# Questions and answers on a minibinder for a DUF1857 family protein

What is the target, and what is trying to hold it? The target is a DUF1857 family protein, possibly one domain of it. The binder is a minibinder of 84 residues. Every structure and every outcome here is a computed prediction; no assay stands behind any of them.

The target's sequence: MKFRSVPPQSERIYVLDAKNRPVEVFDRSEWSRWMAENDLVFRRTLLEEAGVTVTTRFRGVADAKTGEPALFVTRIAGMQAPEENESYGASTLAEALERHESIVQKILRMLTGR

The starting design's sequence: SRRRARRLDRRFRRLLASHPPRSPADRLLARIFDRIMEELRALLREIEAAGGPSEDERAHVRYLERRLRFLVRLRARSVRRARR

Predicted structure:
């Protein structure tokens, strides 16, 4: 069976099974409902004294043209320079959480002037 | 555990005593350490009151401890640099 890419930059859409593994779905209404009804944030680190937050969440959308979907996103918010408020993609929850810790460590190092 | 938390706190305090924080960045790091230590202690208290940790709570304790160890390492590096 062939899979068809419906708009080229349109996204394949995913939900999570009971073990937080991505499962592709094809009904956008069901996807939208699932996304609205579930807690998509897996980790949030608040560096309140610096006004910085790092959040890892399920995005549920992947670029149909690339091989490995980046279904989890880690986002930095609250850095003074806008270019430092970056986002990073990961294809599994374990990868995303490992990235989350690495990012927090980088921010802490930056805050000490290192 | 409460024992590990006390050791991390003592290590950080010794580093502060040997070389007091001079910059706003150093003082900010110390505040971050104190807040995370308070969070860890509160979590450990709740775990004790509940009779033991859930799997999620164990993971959270390890996460907070890892963060505190990293902050200790950053302070230790700052102290070494200041001695040059």
């Amino acid at each position: 069976m062939k899979f068809r890419s419906v708009p080229p930059q349109s996204e394949r859409i995913y939900v999570l099974d009971a073990k937080n593994r991505p499962v592709e779905v094809f009904d956008r209404s069901e996807w939208s409902r699932w996304m609205a009804e579930n807690d998509l944030v897996f980790r949030r680190t608040l560096l309140e004294e610096a006004g910085v937050t790092v959040t890892t969440r399920f995005r549920g959308v992947a670029d149909a043209k690339t091989g490995e979907p980046a279904l989890f996103v880690t986002r930095i918010a609250g850095m003074q320079a806008p270019e430092e408020n970056e986002s990073y993609g990961a294809s599994t929850l374990a990868e995303a959480l490992e990235r989350h810790e690495s990012i927090v460590q980088k921010i802490l190092r930056m805050l000490t002037g290192r | 555990s409460r024992r590990r938390a006390r050791r991390l706190d003592r290590r950080f305090r010794r580093l502060l005593a040997s070389h007091p924080p001079r910059s706003p960045a150093d003082r900010l790091l110390a505040r971050i350490f104190d807040r995370i230590m308070e969070e860890l202690r509160a979590l450990l208290r709740e775990i004790e009151a509940a009779g033991g940790p859930s799997e999620d709570e164990r993971a959270h304790v390890r996460y907070l401890e890892r963060r505190l160890r990293f902050l200790v390492r950053l302070r230790a590096r700052s102290v070494r640099r200041a001695r040059r």

How does the starting design sit? In the model, it lays helices 2 and 3 against the target. From helix 2, the binder's L28, L29 and I32 rest on the target's E49, L108, L111 and T112, while R35 forms a salt bridge with E49. From helix 3, Y63 hydrogen-bonds to the target's T45, and R67 pairs with its E101. Further along, F70, L71 and L74 cover L108, with F70 and L74 also reaching R109. Near the end of the helix, the binder's R81 lies close to the target's R114, which has the same charge.

Each variant below is compared with the current lead, the best design up to that point.

## 1. H60R, near the start of helix 3

The binder's H60 has no lasting contact with the target. The mutation replaces it with arginine, which is longer and firmly positive. Is this variant a gain, a loss or neutral for predicted binding?

A loss. The model no longer settles on a reliable placement for the complex, so R60 has no contacts worth reading. Since H60 touches nothing steadily, the contacts don't explain the drop. The starting design remains the current lead.

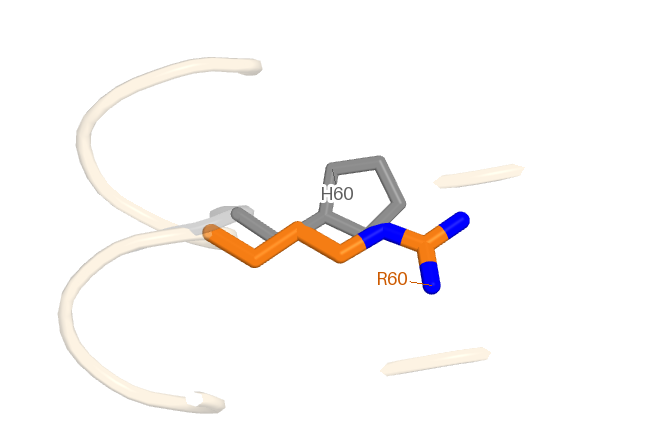
H60R on the binder, with the old side chain in gray and the new one in orange; no target residue is close enough to be drawn. The close-ups each come from a single predicted structure, whose polar contacts are dashed; a bond that most other predictions lack is treated as absent in the text.

## 2. F70Q, in the middle of helix 3

The binder's F70 lies against the target's Q105, L108 and R109. Glutamine swaps its aromatic ring for a polar amide. How does this mutation alter the predicted interaction between binder and target?

It weakens it. No trustworthy pose emerges for Q70. The likely reason is that a polar side chain is a poor substitute for a broad, greasy ring beside L108. F70 stays in the current lead.

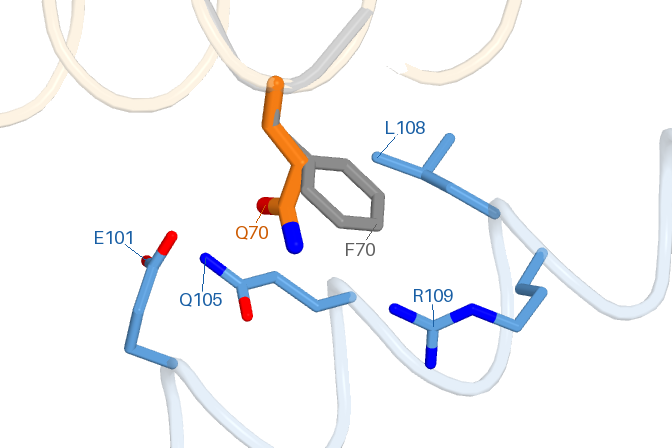
F70Q, with the variant laid onto the earlier design's pose, beside the target's E101, Q105, L108 and R109.

## 3. R77E, toward the end of helix 3

The binder's R77 only grazes the target's R109, and both are positively charged. Glutamate reverses the charge on the binder's side. Does the variant bind the target more or less avidly?

More avidly, the prediction says. E77 now forms a salt bridge with R109, and elsewhere the binder's R67 gains a hydrogen bond to T45. Opposite charges in place of like ones probably account for the improvement. The variant becomes the current lead, and R77E is carried forward.

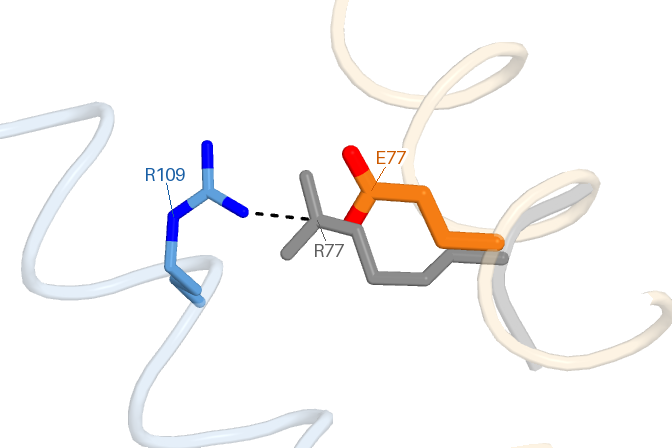
R77E on the binder, next to the target's R109.

## 4. R35K, in the middle of helix 2

In the current lead, the binder's R35 forms a salt bridge with the target's E49, packs against it, and hydrogen-bonds to the backbone of L46. Lysine keeps the positive charge on a different head group. Is this mutation positive, negative or null for predicted affinity?

Null, most likely. K35 gives up those contacts but forms a salt bridge with the neighboring E48. Keeping a positive charge near this acidic pair seems to be enough to hold the prediction level. With no improvement, the current lead keeps R35.

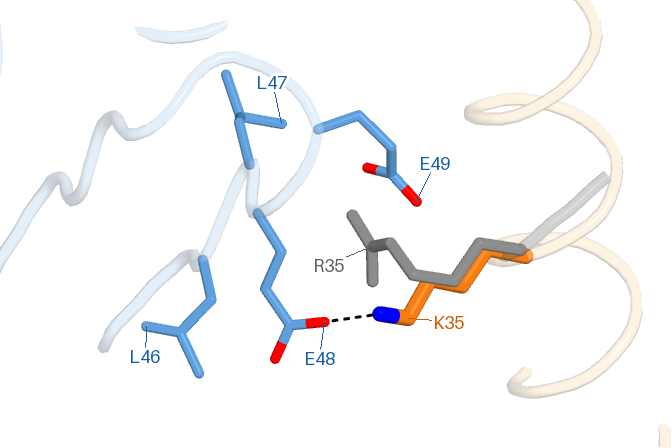
R35K on the binder, near the target's L46, L47, E48 and E49.

## 5. D26Y, near the start of helix 2

The binder's D26 makes no steady contact with the target. Tyrosine is much larger, aromatic and uncharged. Does D26Y improve predicted binding?

No, it makes it much worse. The model finds no dependable arrangement for the complex. The old residue had no contact to lose, so the contacts leave this large drop unexplained; the added bulk may be part of it. D26 stays.

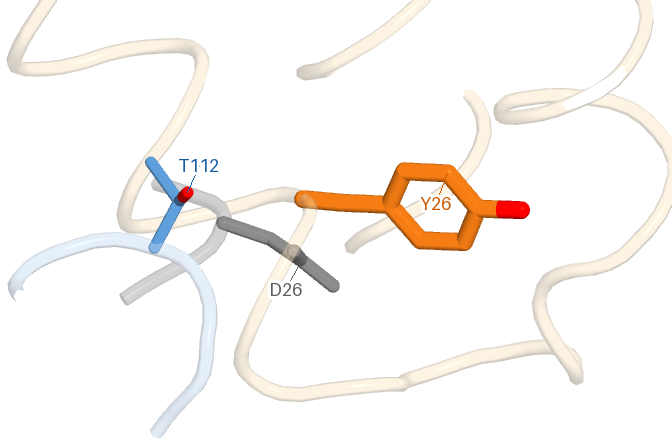
D26Y, with the variant laid onto the earlier design's pose, near the target's T112.

## 6. R35P, in the middle of helix 2

This variant returns to the binder's R35, with its salt bridge to the target's E49 and its hydrogen bond to the backbone of L46. Proline has no charge and fits poorly inside a helix. Is the variant a gain, a loss or neutral for predicted binding?

A loss. P35 appears in no pose that the model supports. Proline removes the positive charge and probably disturbs the helix as well, and this single variant can't separate the two effects. The current lead is unchanged.

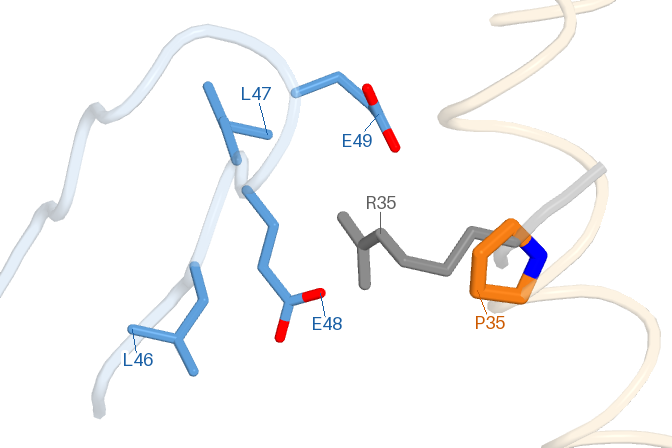
R35P on the binder, near the target's L46, L47, E48 and E49.

## 7. L74Q, in the second half of helix 3

The binder's L74 nestles against the target's L108, R109 and T112. Glutamine is of similar size but polar. How does the mutation alter the predicted interaction?

It weakens it severely. The predicted complex loses its dependable pose. A polar group probably pays a price where leucine had been sheltering against L108. The current lead keeps L74.

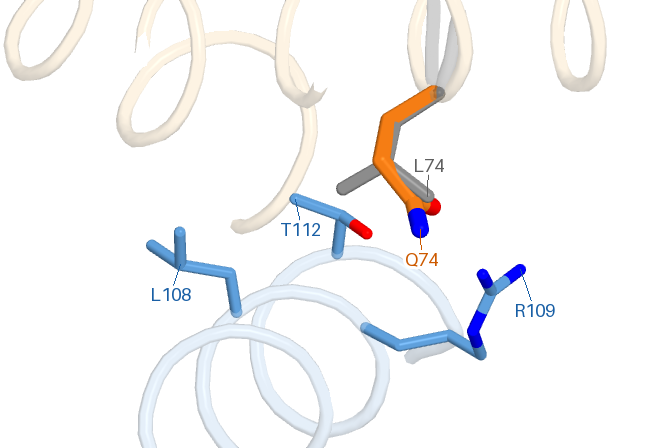
L74Q, with the variant laid onto the earlier design's pose, beside the target's L108, R109 and T112.

## 8. A25W, at the start of helix 2

The binder's small A25 lightly brushes the target's L111 and T112. Tryptophan puts the largest natural side chain in its place. Does the variant bind more or less avidly?

Far less avidly, by this prediction. No convincing placement survives. The likely problem is size: a spot where alanine already touches the target may have little room for a double ring. A25 is retained.

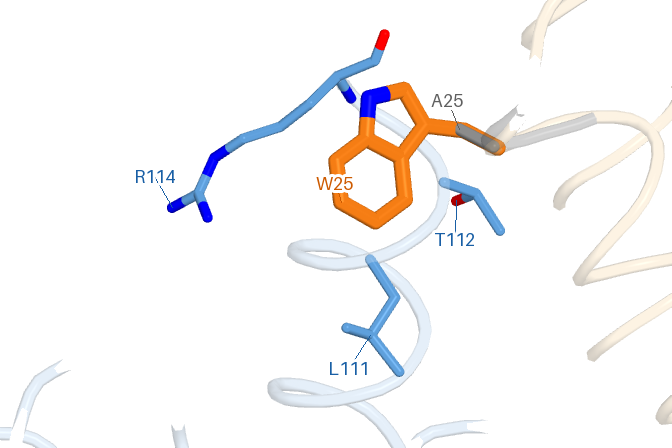
A25W, with the variant laid onto the earlier design's pose, near the target's L111, T112 and R114.

## 9. R31Y, in the first half of helix 2

The binder's R31 makes only slight contact with the target's E49. Tyrosine exchanges the positive charge for an aromatic ring. Is this mutation positive, negative or null for predicted affinity?

Negative, most likely, and by a wide margin. The model can't place the variant with any assurance. Losing a positive charge near E49 may contribute, though so light a contact hardly explains so large a fall. The current lead still carries R31.

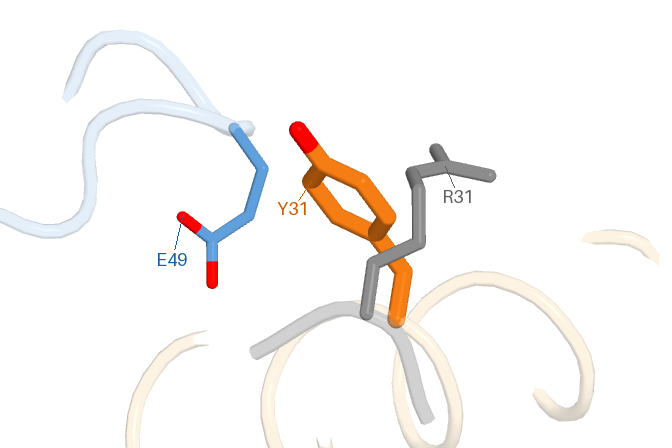
R31Y on the binder, near the target's E49.

## 10. A50G, in the stretch after the helix 2 contacts

The binder's A50 lies well beyond the helix 2 residues that meet the target, and has no steady contact of its own. Glycine removes its methyl group. Does A50G improve predicted binding?

Yes. Yet G50 touches nothing steadily either, and the binder's Y63 loses its hydrogen bonds to the target's T45 and E101. The contacts therefore don't explain the gain. The variant becomes the current lead, now carrying both R77E and A50G.

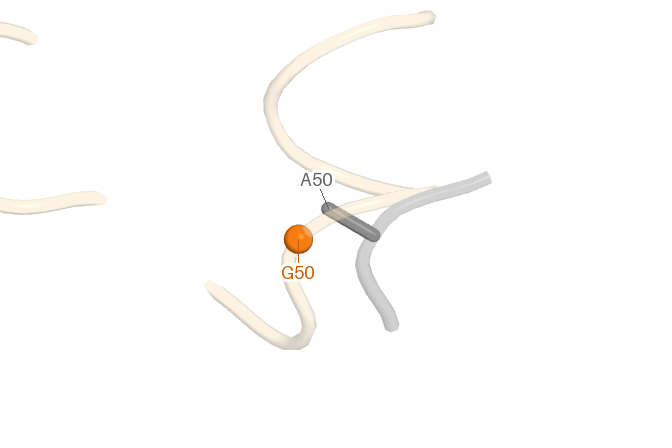
A50G on the binder; no target residue is close enough to be drawn.

## 11. E77L, toward the end of helix 3

The binder's E77, brought in by R77E, holds a salt bridge with the target's R109. Leucine is hydrophobic and has no charge to offer. Is the variant a gain, a loss or neutral for predicted binding?

A loss, and a large one. The complex no longer has a pose to rely on. The simplest inference is that R109 wants a negative partner here, which leucine can't be. E77 stays in the current lead.

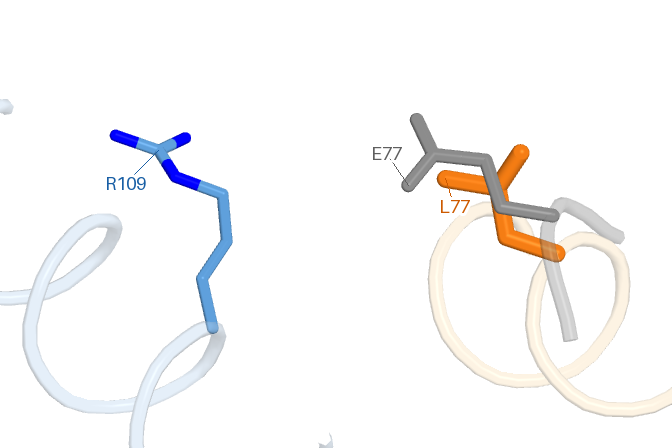
E77L on the binder, beside the target's R109.

## 12. R66Y, in the first half of helix 3

The binder's R66 forms a salt bridge with the target's E98. Tyrosine gives up the charge but can still pack and hydrogen-bond. How does the mutation alter the predicted interaction?

It weakens it. Y66 turns to the target's Q105, packing against it and hydrogen-bonding to it, and the binder's Y63 gains a hydrogen bond to E101. Against that, A25 loses its packing on T112, R67 its packing on T45, and R35 its hydrogen bond to the backbone of L46. The new contacts probably don't repay the lost charge pairing with E98. The current lead keeps R66.

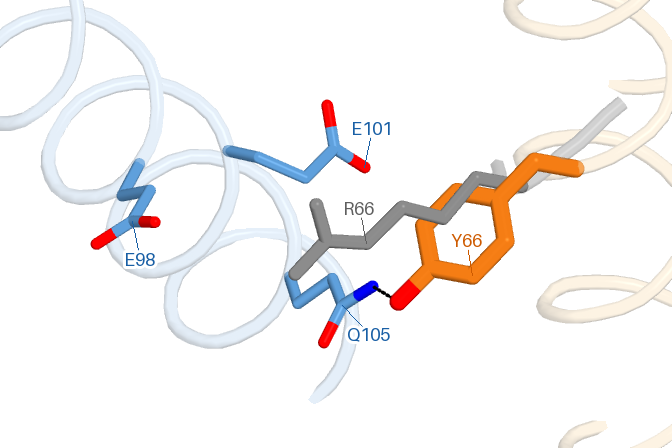
R66Y on the binder, near the target's E98, E101 and Q105.

## 13. L74R, in the second half of helix 3

The binder's L74 again starts out packed against the target's L108 and R109. Arginine is long and positively charged. Does the variant bind more or less avidly?

Far less avidly, it is predicted. No credible pose is found for R74. Arginine replaces a greasy contact with a charge that R109 shares, and both changes plausibly hurt. L74 remains in place.

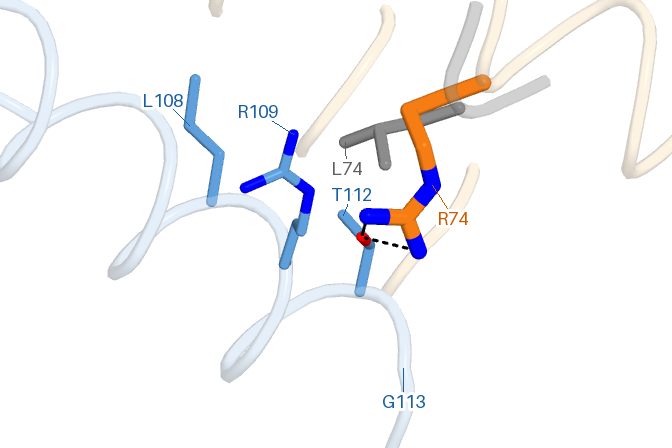
L74R on the binder, near the target's L108, R109, T112 and G113.

## 14. E77P, toward the end of helix 3

The binder's E77 and its salt bridge with the target's R109 are tested once more. Proline removes the charge and tends to break a helix. Is the mutation positive, negative or null for predicted affinity?

Negative, most likely. P77 makes no steady contact. Elsewhere, the binder's I32 loses its packing on E49, R67 its packing on T45, and R35 its hydrogen bond to the backbone of L46. Loss of the negative charge fits this result as it fits E77L, though the contacts don't show why leucine fares worse than proline. The current lead stands.

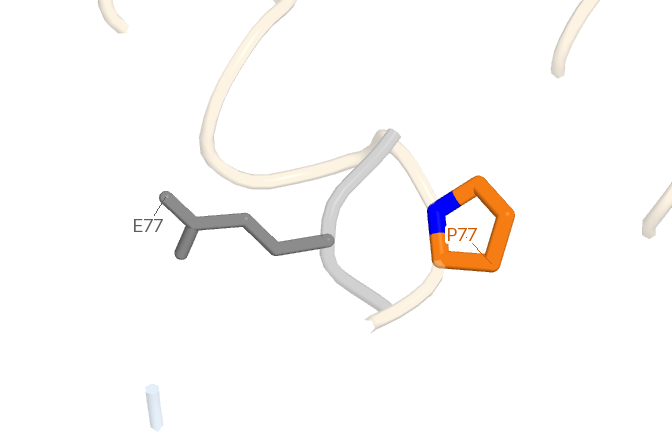
E77P, with the old binder laid onto the new pose; no target residue is close enough to be drawn.

## 15. L71M, in the middle of helix 3

The binder's L71 packs against the target's L108. Methionine is also hydrophobic, but slimmer and more flexible. Does L71M improve predicted binding?

Yes, by a large margin. M71 still packs against L108. Around it, the binder's L29 gains contact with L111, R31 with E49 and H60 with R43, while A25 loses T112, I32 loses E49, and R35 loses its hydrogen bond to the backbone of L46. A flexible side chain may help the surfaces settle together, but this mixed exchange doesn't account for the size of the gain. The variant becomes the current lead, adding L71M to R77E and A50G.

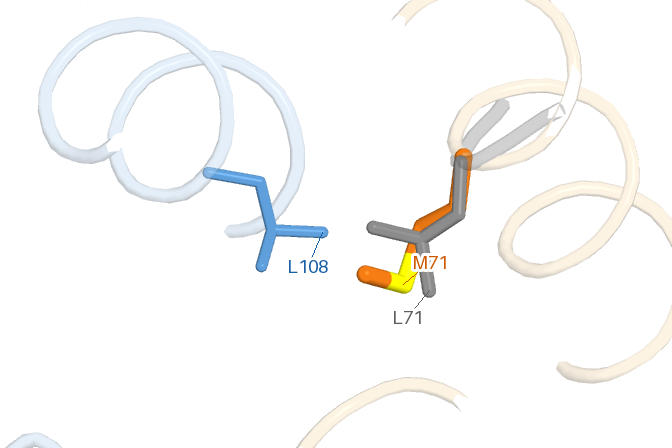
L71M on the binder, against the target's L108.

## 16. A59S, near the start of helix 3

The binder's A59 has no steady contact with the target. Serine adds only a small hydroxyl group. Is the variant a gain, a loss or neutral for predicted binding?

Neutral. S59 just reaches the target's L97, while the binder's R66 loses its packing on E101. One small residue replaces another at the margin of the interface, so little change is unsurprising. The current lead keeps A59.

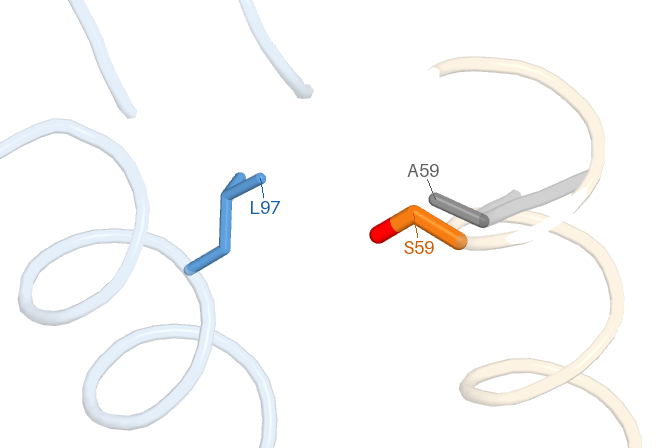
A59S on the binder, near the target's L97.

## Which design finishes in front?

It is the starting design with R77E, A50G and L71M, and it is predicted to bind far better than the original. Whether it binds in reality is unknown.

The final design's sequence: SRRRARRLDRRFRRLLASHPPRSPADRLLARIFDRIMEELRALLREIEAGGGPSEDERAHVRYLERRLRFMVRLRAESVRRARR

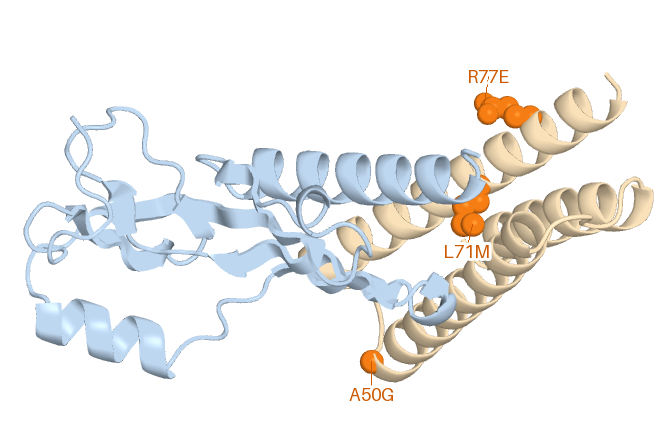
The whole final complex, with the target in pale blue, the binder in pale orange, and the side chains that differ from the start as orange spheres.

## What does this target want from a binder?

Where is the greasy heart of the interface? It is around the target's L108, L111 and T112. The predictions favor hydrophobic side chains facing it: F70, M71 and L74 from helix 3, with L28, L29 and I32 from helix 2, though those last three are never varied here. Polar glutamine is disfavored at both 70 and 74, and arginine is disfavored at 74. At 71, methionine is favored over leucine, for reasons the contacts leave open.

Where does charge matter? The target's E48 and E49 favor a positive residue at binder position 35, where arginine and lysine come out level and proline does worse. E98 favors arginine over tyrosine at 66. R67 pairs with E101 but is untested. R109 favors glutamate at 77, where arginine, leucine and proline all fare worse.

What is best avoided? The predictions speak against large aromatic residues at 25, 26 and 31 in helix 2, and against proline at 35 and 77. They also disfavor arginine at 60, without a clear cause. Finally, A50G is a reminder that a position away from the target can matter to a prediction even when no contact shows why.